Mutations in a minibinder against a SKP1-like protein

The target is a SKP1-like protein from Amygdaloideae.

Target sequence: MSSSASKSRVVRLRSANNEIFEVEEAIVALSEPIKNLIDVIGVNHVIPMPDVRSKTLAMVIEWCKYHAASDQGPRNTKELIKEWEEELDQADLVIDLLCTASFLCIKDLQDQMFQRVADLIKVKTLEEICELFHVKNDFSS

Starting binder sequence: MEEIRRLLRGRAEDMKELGARVVRLLLEIAAGLSPEERERKEREYAAFRESIERRFRERLRRLQ

Modelled complex:
């Protein structure tokens, strides 16, 4: 049972900006849809991430790396997570992260972004929320 | 490979719809859903998400 050499293989993801992100197979295996796709086409093809900007994809990959360790990783992982979370005051980015986490079926990230949207909404008026998320305010008469 | 690209595009479209439903649900909550209505709509969102995943798995299986 010495087939663990494949754990260090990389999978290539292409953003909507045509940037290639190389991610360890073990990280992408957290994504059931991508894991199943790799089982069909192998790891030698670049997998497009339709409509996923490079910024968003980079942040998702970072999230996965920071949260993949069951033990404590590098001592500064908690600081990196804090820095990662500081950008979550941008509503468009949070929605992008939610959609991308959903595309990849990364449940914990989906839940985190859902809660972050709820938190952004909780402190704002309905008009402010509609402006923040670019939706029509048809809730007031 | 063209079929895979088409499959991934469709999934991206499904996820945009899912995101729109998140925003709408949270707007409705902010506008004053009762706890019971909130729980019902959250379950509907979860069911829609599961249906997307089931459809993706089936389509991918047909490509094998």
């Amino acid at each position: 049972m010495s087939s663990s050499a494949s754990k260090s293989r990389v999978v290539r993801l292409r953003s909507a900006n045509n940037e290639i992100f190389e991610v360890e197979e073990a990280i992408v295996a957290l994504s059931e849809p991508i894991k199943n796709l790799i089982d069909v086409i192998g790891v030698n093809h670049v997998i497009p991430m339709p409509d996923v900007r490079s910024k968003t994809l980079a942040m998702v990959i970072e999230w996965c790396k920071y949260h993949a360790a069951s033990d404590q990783g590098p001592r500064n992982t908690k600081e990196l997570i804090k820095e990662w979370e500081e950008e979550l005051d941008q509503a468009d980015l949070v929605i992008d992260l939610l959609c991308t986490a959903s595309f990849l079926c990364i449940k914990d990230l989906q839940d985190q972004m859902f809660q972050r949207v709820a938190d952004l909404i909780k402190v704002k008026t309905l008009e402010e929320i509609c402006e923040l998320f670019h939706v029509k305010n048809d809730f007031s008469s | 490979m063209e079929e895979i690209r088409r499959l991934l595009r469709g999934r991206a479209e499904d996820m945009k719809e899912l995101g729109a439903r998140v925003v709408r649900l949270l707007l409705e909550i902010a506008a004053g859903l009762s706890p019971e209505e909130r729980e019902r709509k959250e379950r509907e969102y979860a069911a829609f998400r599961e249906s997307i995943e089931r459809r993706f798995r089936e389509r991918l299986r047909r490509l094998q």

All structures and effects on binding described here are computational predictions, and none has been tested by experiment.

The first design carries Leu8Phe in the binder's first helix and is, by the model, less likely to bind than the starting sequence, which remains the parent. Leu8 sits against a hydrophobic patch formed by target Leu37, Pro48, Pro50 and Phe103. With phenylalanine, the model finds no reliable placement for the binder. The rigid ring may fit this patch less well than leucine does.

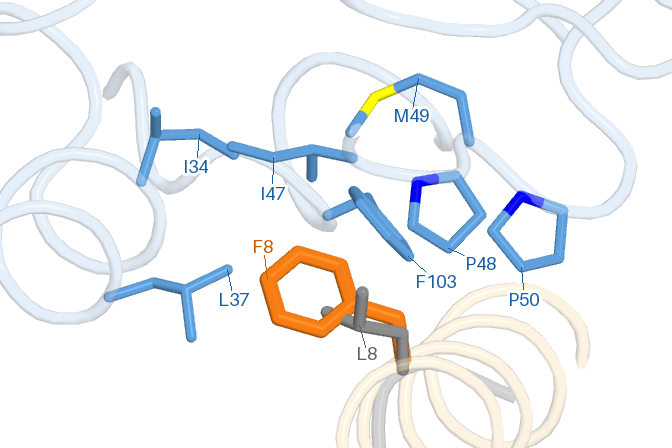
Leu8Phe is shown near target Leu37, Pro48, Pro50 and Phe103, with the old side chain in gray, the new one in orange and target residues in blue. In every panel, a dashed line is a polar contact in that particular model; the text follows the consensus of the predictions, so the two can differ.

Leu26Ile, farther along the same helix, lowers the predicted likelihood of binding and is set aside. The parent's leucine lies against target Phe114, Val117, Ala118 and Ile121, whereas the mutant's position on the target is uncertain. Isoleucine has the same size and similar hydrophobicity but branches closer to the backbone, which suggests that shape matters here.

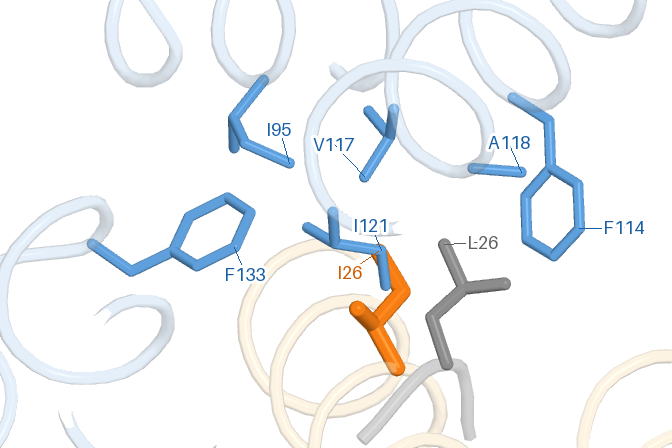
Leu26Ile is shown with target Phe114, Val117, Ala118 and Ile121.

With Ala30Ser, the modeled chance of binding is essentially unchanged, and the parent stands. Both alanine and serine only graze target Ile121. Serine adds a hydroxyl but little length, and apparently reaches no useful partner.

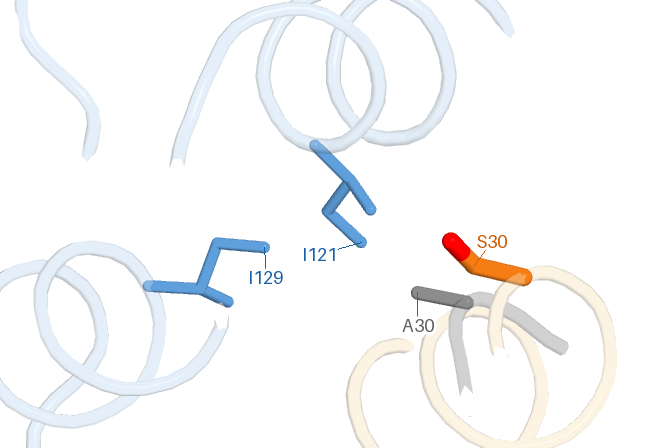
Ala30Ser is shown beside target Ile121 and Ile129.

Val22Ala gives a design that the model considers more likely to bind, and it becomes the parent. Val22, in the first helix, contacts target Leu98 and Phe114, while alanine keeps only Phe114. Binder Leu26 also loses its contact with target Ile121. These losses do not explain the improvement, although alanine's greater preference for helices could contribute.

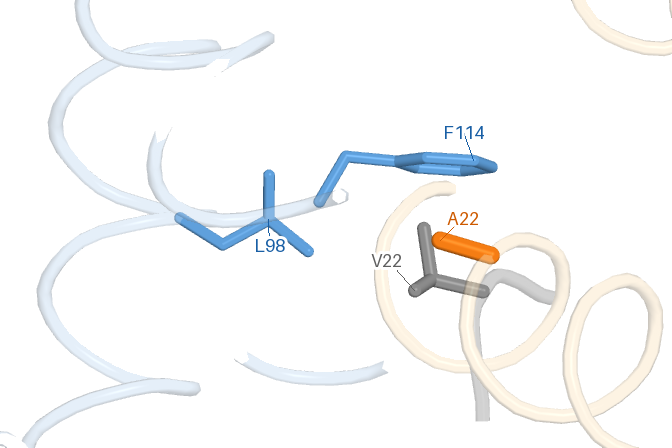
Val22Ala is shown with target Leu98 and Phe114.

Ala30Lys makes the design much more likely to bind, by the model, and is carried forward alongside Val22Ala. Where alanine only brushes target Ile121, lysine lies along Ile121, Leu126 and Ile129 and forms hydrogen bonds to the backbone of target Ile121 and Lys124. Binder Leu26 regains Ile121, and binder Leu27 picks up target Val135. Lysine probably suits this site because its hydrocarbon chain covers nonpolar surface while its amino group reaches backbone carbonyls. Serine, though also polar, is too short to do the same.

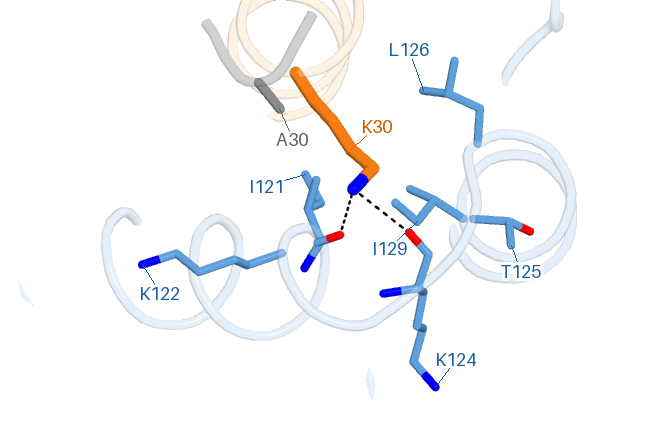
Ala30Lys is shown with target Ile121, Lys124, Leu126 and Ile129.

Leu8Phe, now made in the parent containing Ala22 and Lys30, is predicted to be much less likely to bind and is dropped. The ring retains target Leu37, Pro50 and Phe103 but exchanges Pro48 for Ile47. Binder Arg11 loses target Pro33, and binder Leu60 loses target Val40. The extra bulk appears to disturb neighboring contacts, consistent with the earlier result for this mutation.

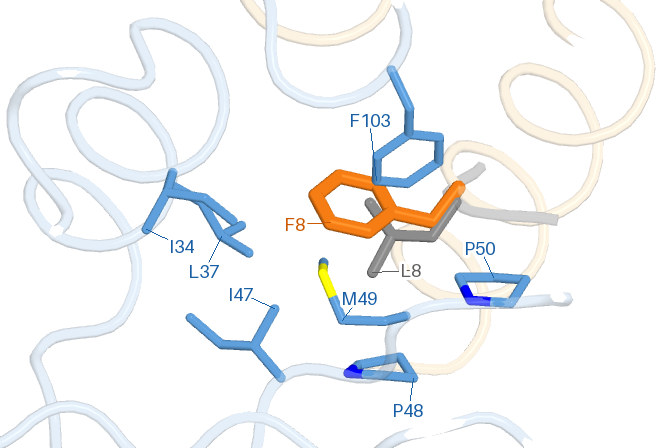
Leu8Phe is shown with target Leu37, Ile47, Pro48, Pro50 and Phe103.

For Leu27Glu, the predicted likelihood of binding falls sharply, so the parent is kept. Leu27, in the first helix, nestles among target Ile121, Ile129, Val135 and Phe139. The glutamate design yields no dependable model of the complex. A likely cause is the cost of moving a charged group out of water and into these nonpolar surroundings.

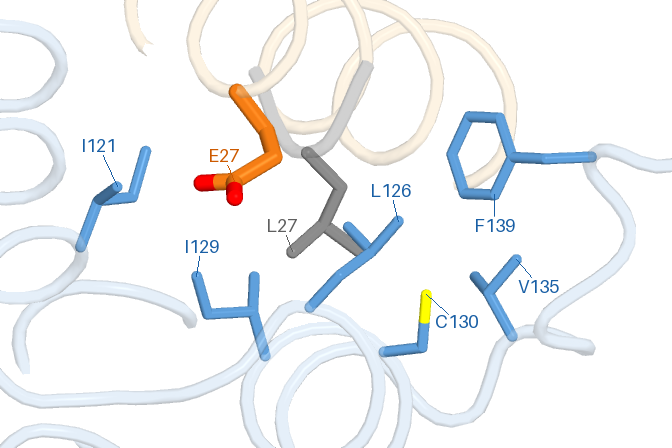
Leu27Glu is shown among target Ile121, Ile129, Val135 and Phe139.

Leu60Ser, in the binder's second helix, leaves the design less likely to bind in the model and is not retained. Leucine covers target Asn36, Leu37 and Val40, but serine makes no consistent contact with the target. Binder Leu8 also loses target Leu37, and binder Arg11 loses target Pro33. Leu60 thus seems to help seat both helices on this part of the surface.

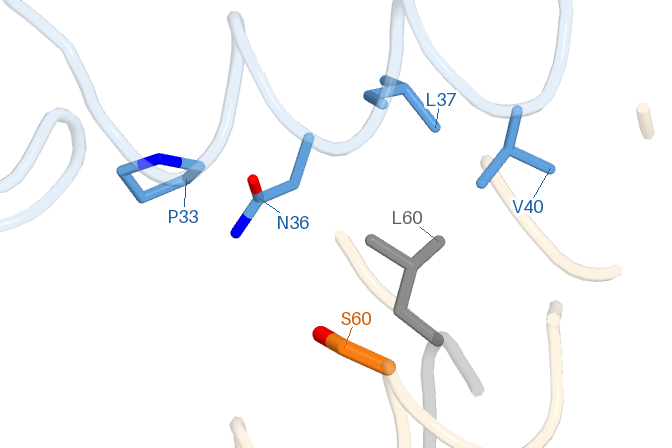
Leu60Ser is shown with target Pro33, Asn36, Leu37 and Val40.

The Leu26Tyr design is far less likely to bind than the parent, according to the model, and is discarded. Tyrosine keeps target Ile121 but gives up Phe114, Val117 and Ala118, and the binder shifts on the target. Binder Arg11 loses its hydrogen bond to the backbone of target Ser102, while binder Ala22 and Leu27 lose target Phe114 and Val135, respectively. Together with the isoleucine result, this suggests a site closely matched to leucine's size and shape.

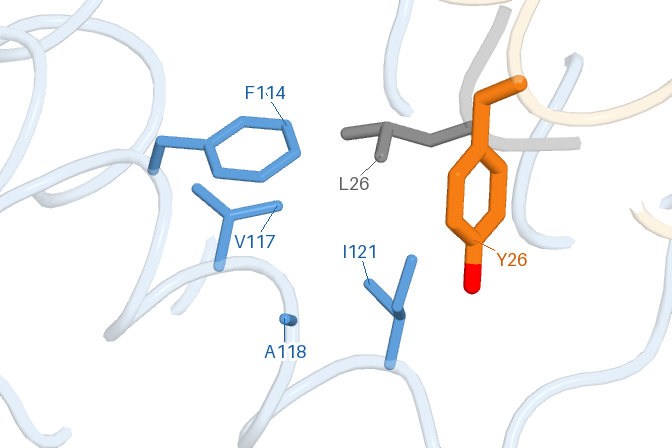
Leu26Tyr is shown with target Phe114, Val117, Ala118 and Ile121.

Arg9Tyr reduces the computed likelihood of binding, and the parent again stands. In the parent's model, this first-helix arginine makes only glancing contact with target Pro50, whereas tyrosine rests against it. The added packing does not account for the decline. Arg9 forms a salt bridge with target Asp51 in the starting complex, so losing a positive charge near that residue may matter.

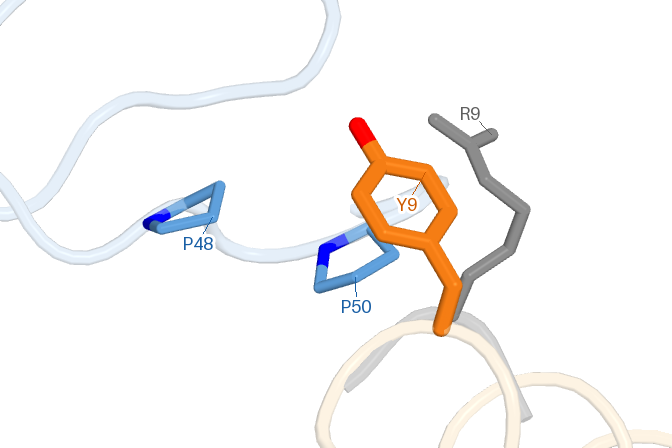
Arg9Tyr is shown beside target Pro48 and Pro50.

With Arg5Trp, the model rates the design less likely to bind, and the mutation is left out. Binder Arg5, near the start of the first helix, lies close to the similarly charged target Arg14. Tryptophan removes that pairing and lies against target Pro48 and Pro50, while binder Ala31 gains target Leu126. These changes look favorable and leave the outcome unexplained.

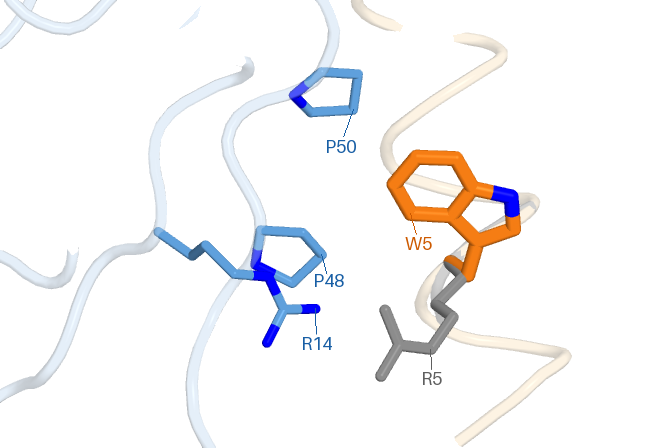
Arg5Trp is shown with target Arg14, Pro48 and Pro50.

Leu27Arg makes binding much less likely in the model and is also rejected. In place of leucine's packing against target Ile121, Ile129, Val135 and Phe139, no well-defined complex emerges. Since glutamate and arginine give similar outcomes, this hydrophobic site appears to disfavor charge of either sign.

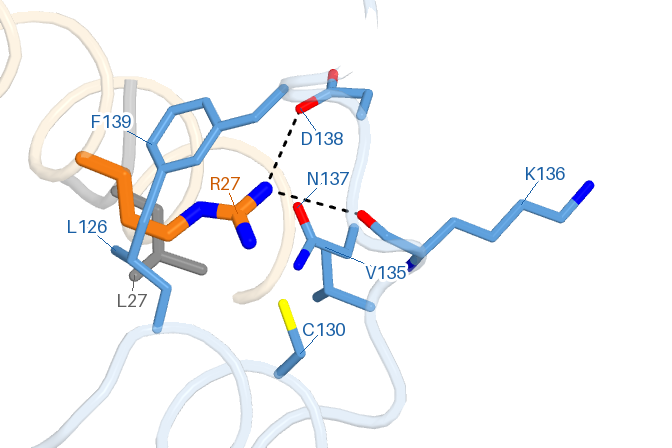
Leu27Arg is shown near target Leu126, Cys130, Val135 and Phe139.

By the model, Met15Ala makes the design more likely to bind, and it joins Val22Ala and Ala30Lys in the new parent. Alanine preserves methionine's contacts with target Ser102 and Phe103, and binder Arg49, in the second helix, gains packing against target Gln110. A methyl group seems sufficient at this first-helix position, and removing the long, flexible side chain may let the binder settle more easily.

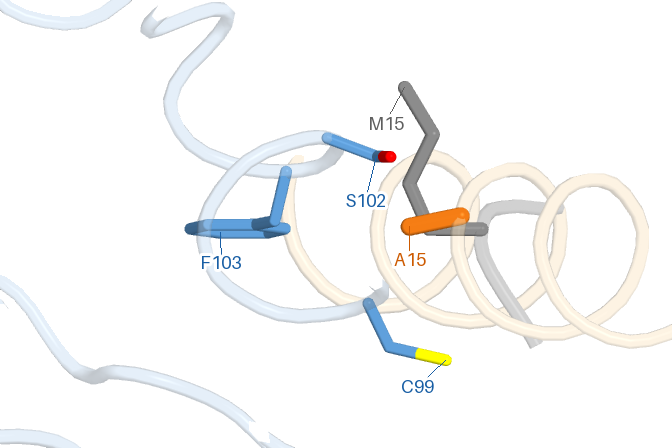
Met15Ala is shown with target Cys99, Ser102 and Phe103.

Ile4Trp leaves the predicted chance of binding about where it was and is not adopted. Isoleucine, near the binder's N terminus, contacts target Leu37 and Ile41. Tryptophan keeps both and extends to target His45 and Pro48, but binder Leu8 loses target Pro50. The position evidently has room for a large ring, with the gains perhaps offset by the neighboring loss.

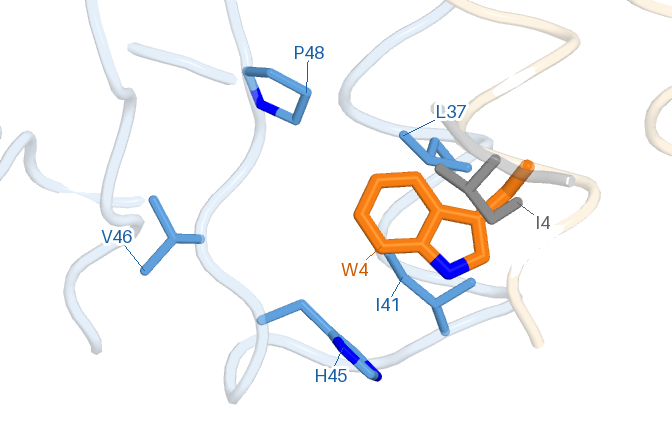
Ile4Trp is shown with target Leu37, Ile41, His45 and Pro48.

The Tyr45Leu design is about as likely to bind as the parent in the model, so tyrosine stays. This second-helix residue lies against target Phe114, which leucine scarcely reaches, and the salt bridge between binder Arg49 and target Asp111 disappears. Neither interaction seems decisive in this background.

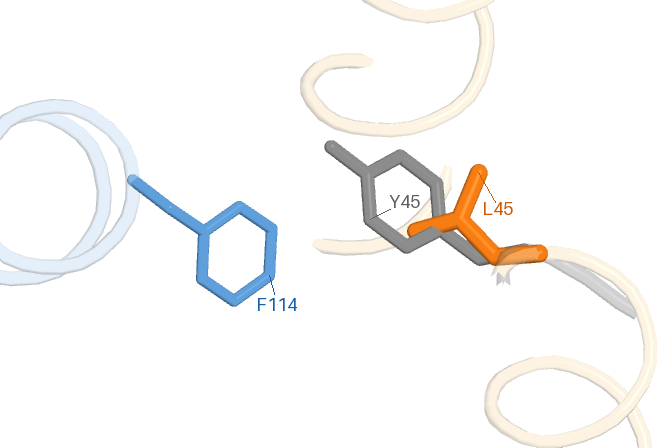
Tyr45Leu is shown beside target Phe114.

Ala12Met has no appreciable effect on predicted binding, and the parent is retained. At this first-helix position, both alanine and methionine contact target Pro50 and Phe103. The longer side chain is accommodated but finds no new partner.

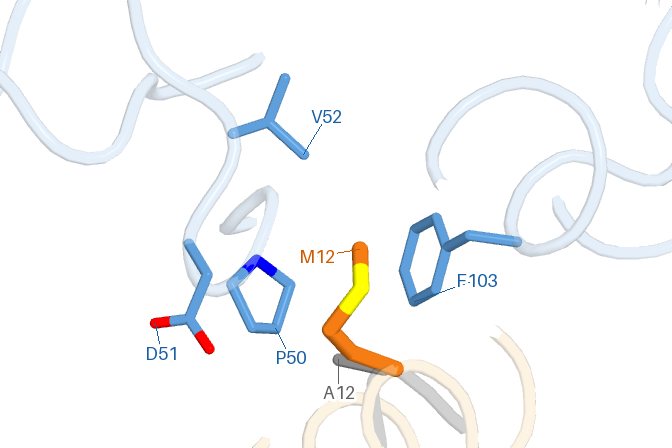
Ala12Met is shown with target Pro50, Asp51, Val52 and Phe103.

The best design overall combines Met15Ala, Val22Ala and Ala30Lys. By the model, it is much more likely to bind than the starting design, and its interface is predicted with confidence.

Final binder sequence: MEEIRRLLRGRAEDAKELGARAVRLLLEIKAGLSPEERERKEREYAAFRESIERRFRERLRRLQ

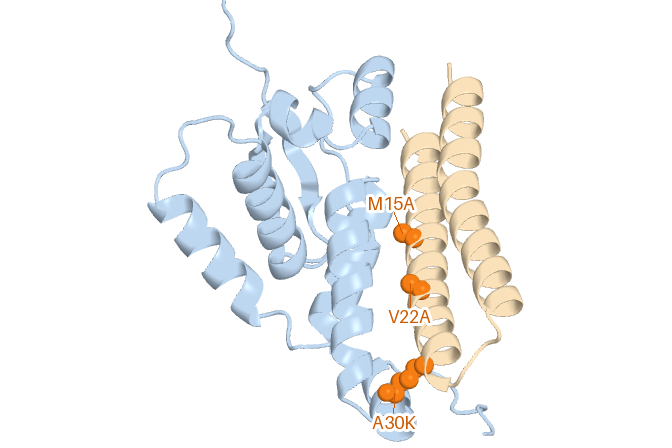
The final complex is shown with the target in pale blue, the binder in pale orange and the side chains that differ from the start as orange spheres.

The predictions favor a binder that covers the target's hydrophobic patches with closely fitting leucines. Binder Leu8 and Leu60 serve the region around target Leu37, Leu26 fits between target Phe114 and Ile121, and Leu27 meets target Ile129, Val135 and Phe139. The largest modeled gain comes from lysine at binder position 30, which combines nonpolar packing with hydrogen bonds to the target backbone. Alanine is preferred over the original residues at binder positions 15 and 22, and arginine over the aromatics tried at 5 and 9, while positions 4, 12 and 45 tolerate the substitutions tested. The changes to avoid, by the model, are phenylalanine at 8, isoleucine or tyrosine at 26, a charge at 27 and a small polar residue such as serine at 60. Extra contacts from a larger side chain do not by themselves make predicted binding more likely.